Q: What surface does this nanobody cover on its target, a bacterial DUF7336 domain-containing protein?

A: A patch of strands and helices, with hydrophobic side chains among charged ones. Every structure, gain, loss and tie here is a computational estimate, not a measurement.

Q: The target sequence is: MKYVYLLQHSYEYEYKGEIFDEIKIIGVFATKENAEKVIDKYNSLPGFKDHPLECFHIDKFEVDNISSWDEGFLKWEDAY

The starting nanobody is: EVQLVESGGGLVQAGGSLRLSCVASGIPIIFSRVAWYRQPPGNERDWVATIHALKPTYADSVKGRFTVSRDNAKNTLYLQMNSLEPEDTATYYCWDSLYDIWGQGTLVTVSS

Structure prediction before any mutation:
């Protein structure tokens, strides 16, 4: 099994009464430890330092695996 | 060395409330997608709630009654359960998706 670890930074913001996500992909890593090591550096940068630390998140993905949307999508109920 | 430990389960009357805790040791949960699952007696394990970054999500059966939260300083995931129903009777488990680790569970029994 081959896995990769996606490091992202995300937060919600409101614009004209609607909720939007600001999402940044920082990198894809071979290990979760490598992804964790860069968080402190990024948390010191402009923008990142102004948001809670838990806006960084690491997600594990299996390489070459289809994990969702294999029958398409419907409205809103598919969101987290 | 690496473990999740649930607590706070017990016997409660319908309409009551409980707060479950899941303390993580050996790993930080702050950067993980972490979740609560439950297994009713004789049934499959069902998803209850997830927190990912700052976003909680809930199964339809618990929306408005349950609240998931995370205290990063204590490395602890919480589940506040209000307006409990007998159908909420189950063993509740926490799960960290990044480390793929489960707790051992805490039993919640809701009597009518």
């Amino acid at each position: 099994m081959k896995y990769v670890y996606l490091l992202q930074h995300s937060y919600e913001y409101e614009y004209k009464g609607e909720i939007f996500d600001e999402i940044k992909i920082i990198g894809v890593f071979a290990t979760k430890e490598n992804a964790e090591k860069v968080i402190d550096k990024y948390n010191s940068l402009p923008g990142f330092k102004d948001h809670p630390l838990e806006c960084f998140h690491i997600d594990k993905f299996e390489v070459d695996n289809i994990s969702s949307w294999d029958e398409g999508f419907l409205k809103w109920e598919d969101a987290y | 060395e690496v473990q999740l430990v649930e607590s706070g389960g017990g016997l409660v009357q319908a309409g009551g409330s409980l707060r479950l805790s899941c303390v993580a040791s050996g790993i930080p949960i702050i950067f993980s997608r972490v979740a609560w699952y439950r297994q009713p007696p004789g049934n499959e394990r069902d998803w209850v709630a997830t927190i990912h970054a700052l976003k909680p999500t809930y199964a339809d059966s618990v929306k408005g009654r349950f609240t998931v939260s995370r205290d990063n300083a204590k490395n602890t995931l919480y589940l506040q359960m209000n307006s409990l129903e007998p159908e909420d009777t189950a063993t509740y488990y926490c799960w960290d998706s990044l480390y793929d680790i489960w707790g051992q569970g805490t039993l919640v029994t809701v009597s009518s």

Numbering is sequential along each chain. Swaps are in the binder, and the residues they touch are the target's.

Take L54R/D100E. In CDR2, L54 packs against P52 and E54; in CDR3, D100 has no steady contact. True or false: predicted binding changes very little.

A: False; it improves. R54 keeps that packing and adds a salt bridge to E54, while the longer E100 reaches K60. Either charge pair may help. This becomes the current lead.

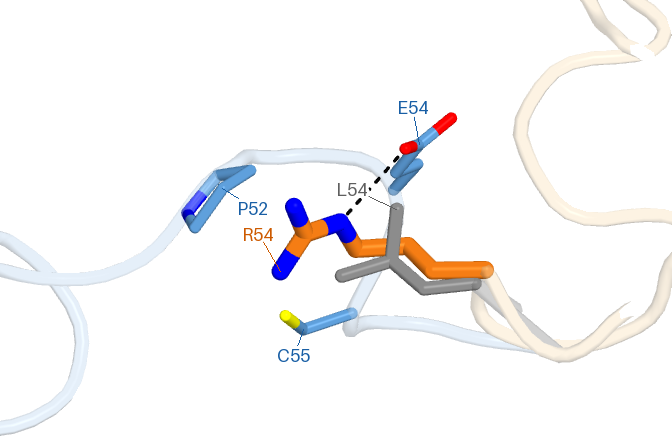
L54R near target P52, E54 and C55, with the old side chain gray, the new one orange and target residues blue. Here and below, any dashes link polar atoms that lie close in one sampled model; some don't hold up in repeat predictions, and the text doesn't count them.

Q: R33, in CDR1, forms a salt bridge with D59. Y99, in CDR3, rests on K32 and hydrogen-bonds to E36. Does R33Y/Y99L compromise predicted recognition?

A: Yes, severely, and no reliable pose emerges. Losing both polar links may be responsible.

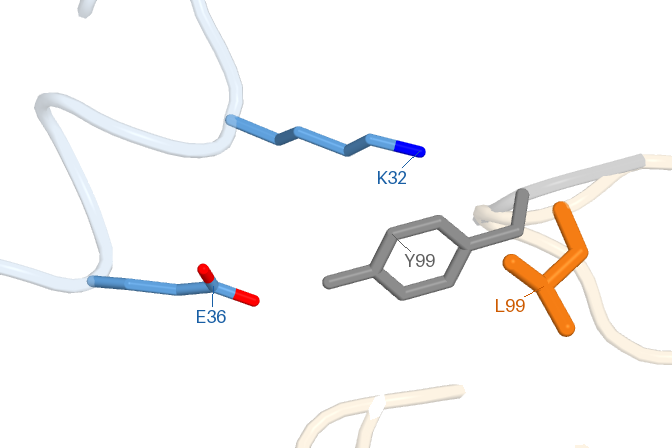
Y99L with target K32 and E36.

Q: Does I27V/Y99D leave predicted binding unchanged? I27, in CDR1, has no stable contact, and Y99 still meets K32 and E36.

A: No, it goes up. V27 only grazes K32, but D99 forms a salt bridge with it, the likelier source of the gain. Both swaps join the current lead.

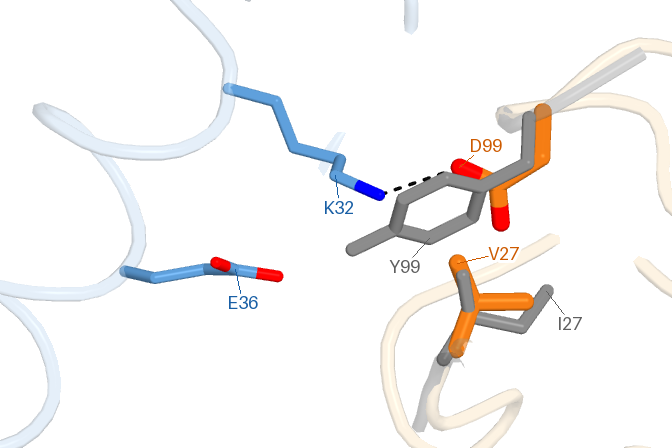
Y99D and I27V with target K32 and E36.

Q: Next is P28K/F31Y, in CDR1. P28 brushes E36. F31 nestles against I39, L53, F56 and I58, and hydrogen-bonds to I58 backbone to backbone. True or false: predicted binding hardly changes.

A: True. K28 finds no steady partner, and Y31 keeps the phenylalanine's contacts, apparently because the ring is preserved. The current lead stays.

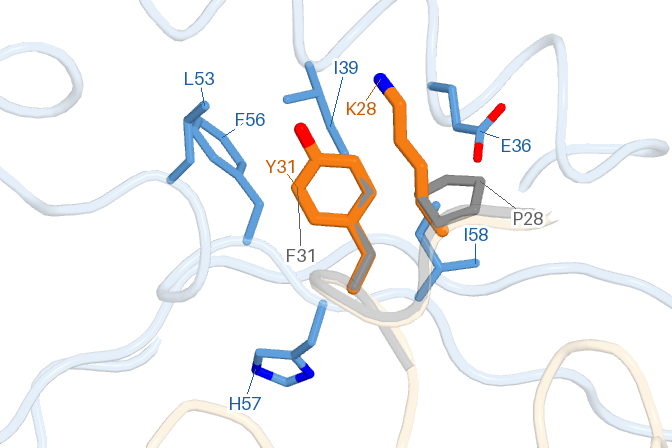
F31Y and P28K with target E36, I39, L53, F56 and I58.

Q: R33 pairs with D59, and CDR3's L98 lies against Y5, K32, I58 and D59. Does R33Y/L98F compromise modelled recognition?

A: Yes, badly, leaving no dependable pose. Tyrosine cannot replace the positive charge, and phenylalanine may crowd leucine's site.

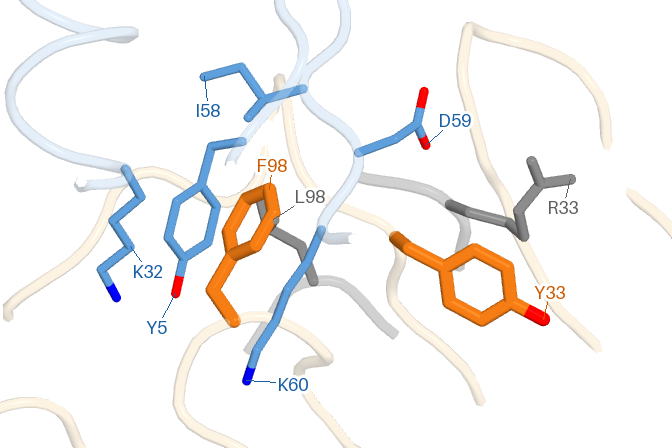
L98F and R33Y with target Y5, K32, I58 and D59.

Q: Does R54T/L98E leave predicted binding unchanged? R54 touches P52 and bridges to E54; L98 sits on Y5, K32, I58 and D59.

A: No, it falls sharply. T54 touches E54 and C55, without a salt bridge. E98 hydrogen-bonds to the K60 backbone but loses Y5 and puts negative charge beside D59. These costs probably outweigh new contacts from binder P28 and D99 to target K32.

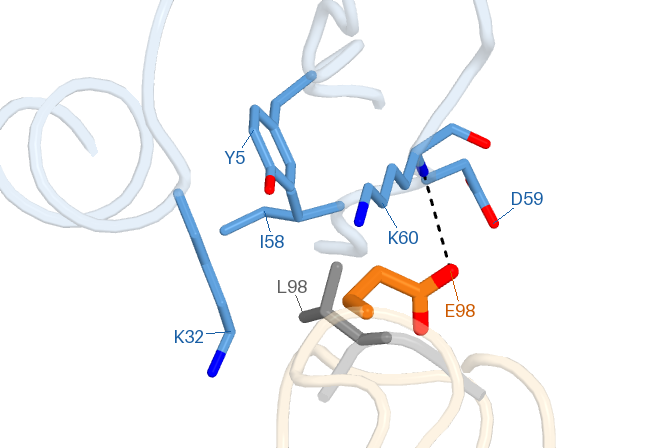
L98E with target Y5, K32, I58, D59 and K60.

Q: Consider I30N/F31Y. CDR1's I30 leans on L53 and E54, and F31 occupies its hydrophobic patch. True or false: predicted binding changes little.

A: False; it deteriorates greatly. Y31 holds its contacts, but N30 has no steady ones. Binder R54 loses its salt bridge to target E54, though binder N72 now packs there. Since F31Y was tolerated earlier, polar N30 is the likelier cause.

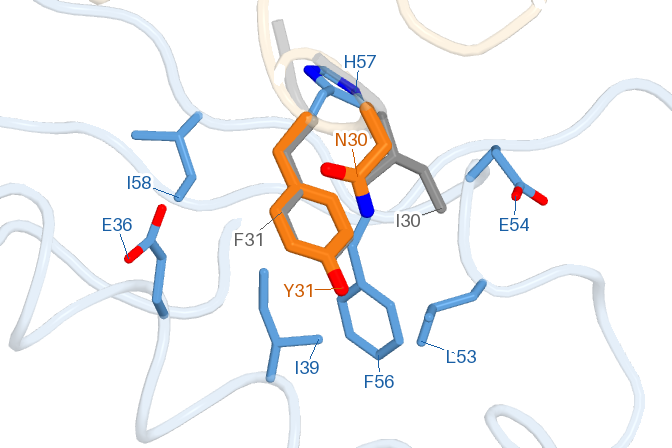
F31Y and I30N with target I39, L53, E54, F56 and I58.

Q: With P28 skimming E36 and F31 on that same patch, does P28F/F31Y compromise predicted recognition?

A: Yes. Y31 again keeps its contacts, and F28 makes no lasting ones. Comparison with P28K/F31Y points to F28, though the contacts don't explain why.

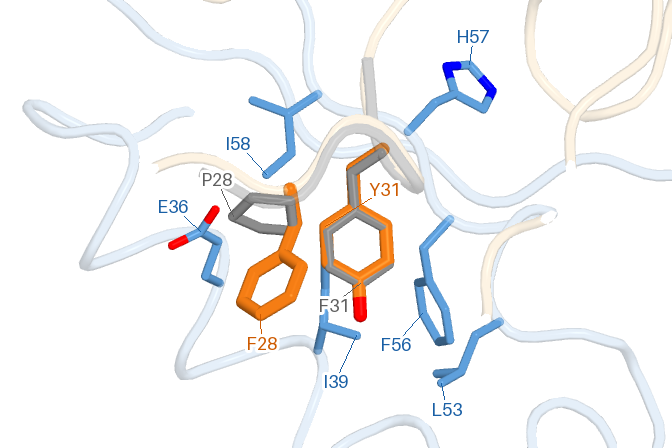
F31Y and P28F with target E36, I39, L53, F56 and I58.

Q: CDR2's K55 forms salt bridges with E12 and D21, and D99 with K32. Does K55L/D99S leave computed binding unchanged?

A: No, it drops steeply. Neither neutral replacement holds on to the target, suggesting that one or both charges matter.

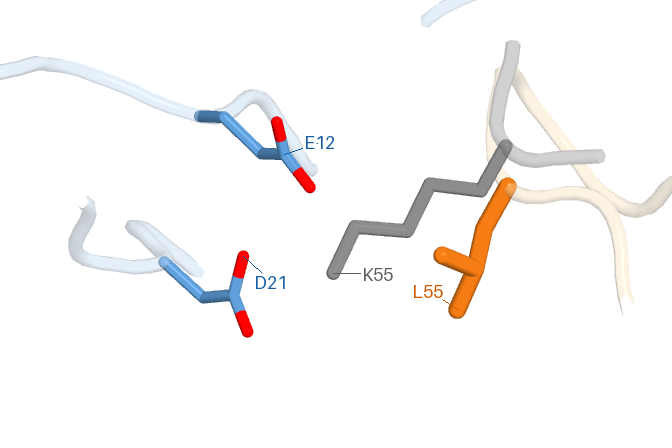
K55L with target E12 and D21.

Q: Now P28A/L98Y, replacing the light touch on E36 and the packing on Y5, K32, I58 and D59. True or false: predicted binding barely moves.

A: False; it deteriorates severely, with no trustworthy pose. The ring may be too bulky at 98, or losing proline may loosen CDR1.

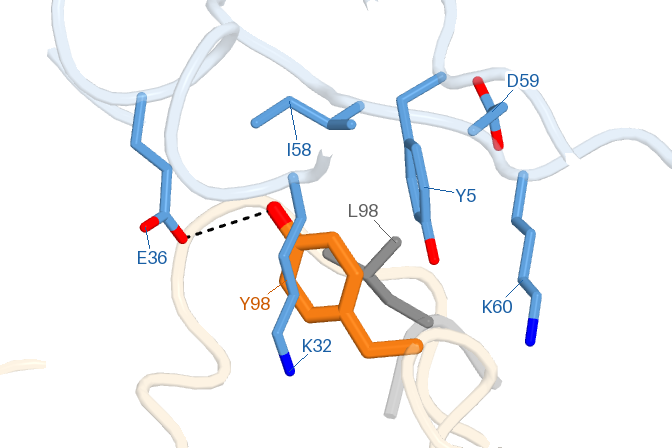
L98Y with target Y5, K32, I58 and D59.

Q: R33 bridges to D59. CDR2's H52 packs against H57 and hydrogen-bonds to H57 and D59. Does R33K/H52Q compromise predicted recognition?

A: No, it improves, making this the current lead. Q52 keeps the histidine's contacts, while K33 only grazes D59. The contacts don't explain the gain, but that salt bridge appears dispensable.

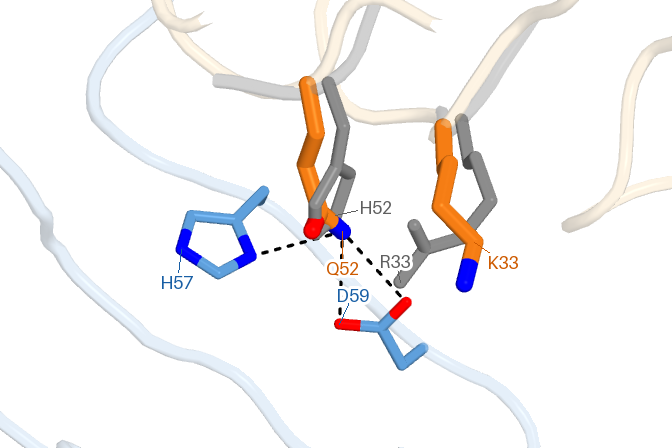
H52Q and R33K with target H57 and D59.

Q: Does P28L/L98W leave predicted binding unchanged? P28 still brushes E36, and L98 spans Y5, K32, I58 and D59.

A: No, it goes far down. L28 has no steady contact. W98 gains hydrogen bonds with I58 and K60 but loses Y5 and D59, and binder E100 loses its bridge to target K60. The large ring may displace CDR3.

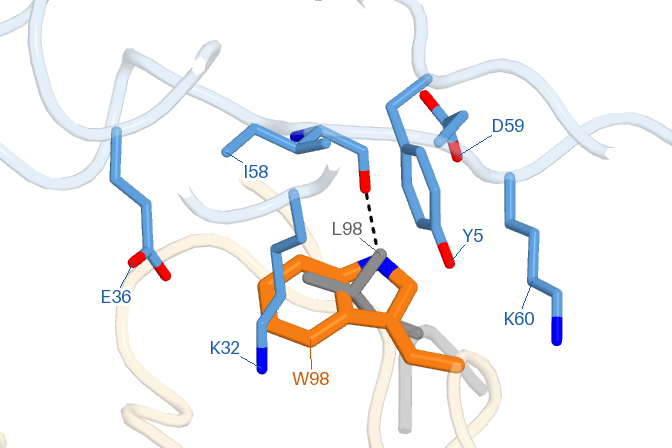
L98W with target Y5, K32, I58, D59 and K60.

Q: L98M/D99M replaces that same leucine and the aspartate paired with K32. True or false: modelled binding changes very little.

A: False; it deteriorates greatly, and the pose shifts. M98 retains only K32 and I58, and M99 touches K32 without a charge to pair with it. Both losses probably contribute.

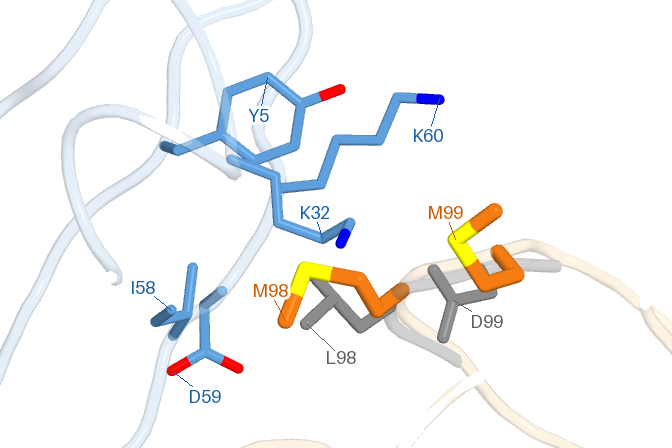
L98M and D99M with target Y5, K32, I58 and D59.

Q: F31 covers I39, L53, F56 and I58, while K55 now bridges to D21 alone. Does F31V/K55V compromise predicted recognition?

A: Yes, heavily. V31 keeps the backbone bond but misses L53, V55 merely skims E12, and binder L98 loses target D59. Valine seems too small for one site and lacks the charge for the other.

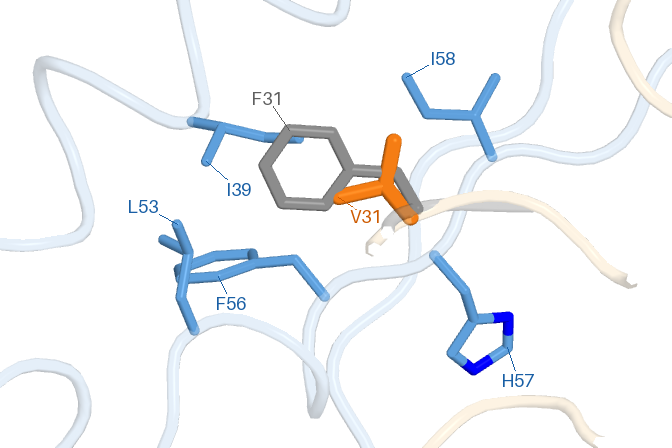
F31V with target I39, L53, F56 and I58.

Q: K33 grazes D59, and Q52 hydrogen-bonds to H57 and D59. Does K33Y/Q52S leave predicted binding unchanged?

A: No, it plunges, and no convincing pose is found. Serine may be too short, and every design with Y33 loses its pose, though always alongside another swap.

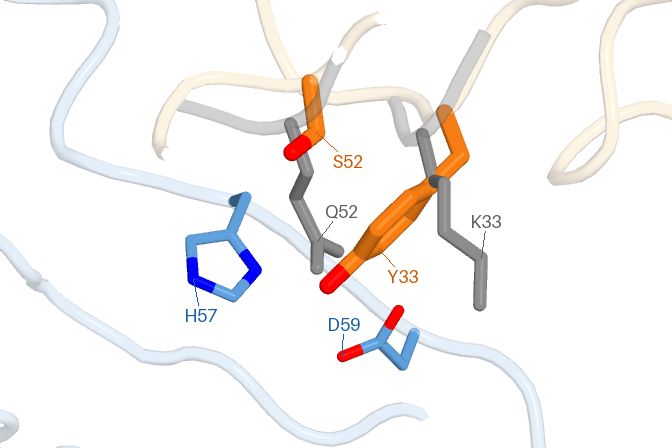
Q52S and K33Y with target H57 and D59.

Q: Take K55R/L98I, with K55 bridging to D21 and L98 on Y5, K32, I58 and D59. True or false: predicted binding stays much the same.

A: False; it deteriorates. R55 has no stable contact despite its charge, and I98 loses Y5. Shape seems to matter as well as chemical class.

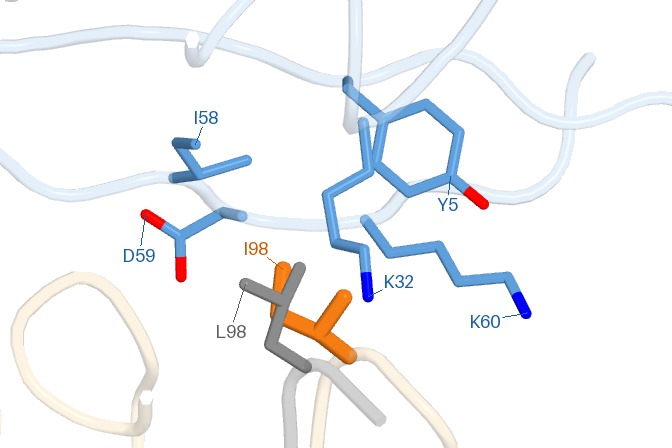
L98I with target Y5, K32, I58 and D59.

Q: Which design is best overall?

A: The one carrying I27V/R33K/H52Q/L54R/Y99D/D100E. It has a confidently modelled interface and is predicted to bind far better than the start.

Its sequence is: EVQLVESGGGLVQAGGSLRLSCVASGVPIIFSKVAWYRQPPGNERDWVATIQARKPTYADSVKGRFTVSRDNAKNTLYLQMNSLEPEDTATYYCWDSLDEIWGQGTLVTVSS

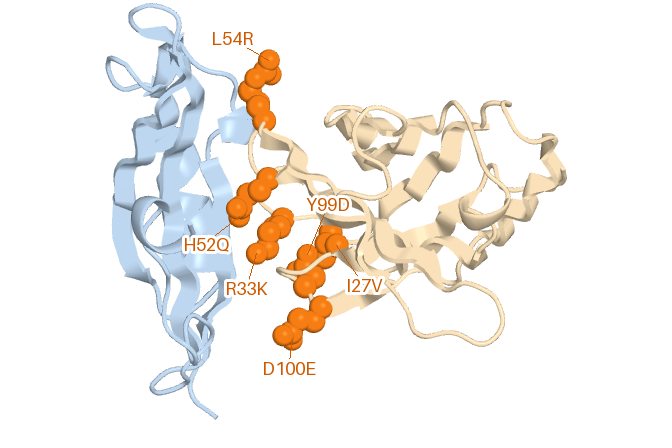
The final complex, target pale blue and binder pale orange, with side chains that differ from the start as orange spheres.

Q: What does this target want from a binder?

A: The predictions favor a hydrophobic center: binder I30 on target L53, an aromatic ring at 31 on I39, L53, F56 and I58, and leucine at 98 reaching Y5. Binder Q52 supplies hydrogen bonds to target H57 and D59.

Around that, they favor complementary charges: binder R54 and framework R70 with target E54, binder K55 with target D21, and binder D99 and E100 with target K32 and K60.

Because swaps come in pairs, individual blame is uncertain. Still, the predictions argue against replacing binder L98 or K55, putting tyrosine at 33 or asparagine at 30, shrinking 31 or 52, and removing the charge at 54 or 99.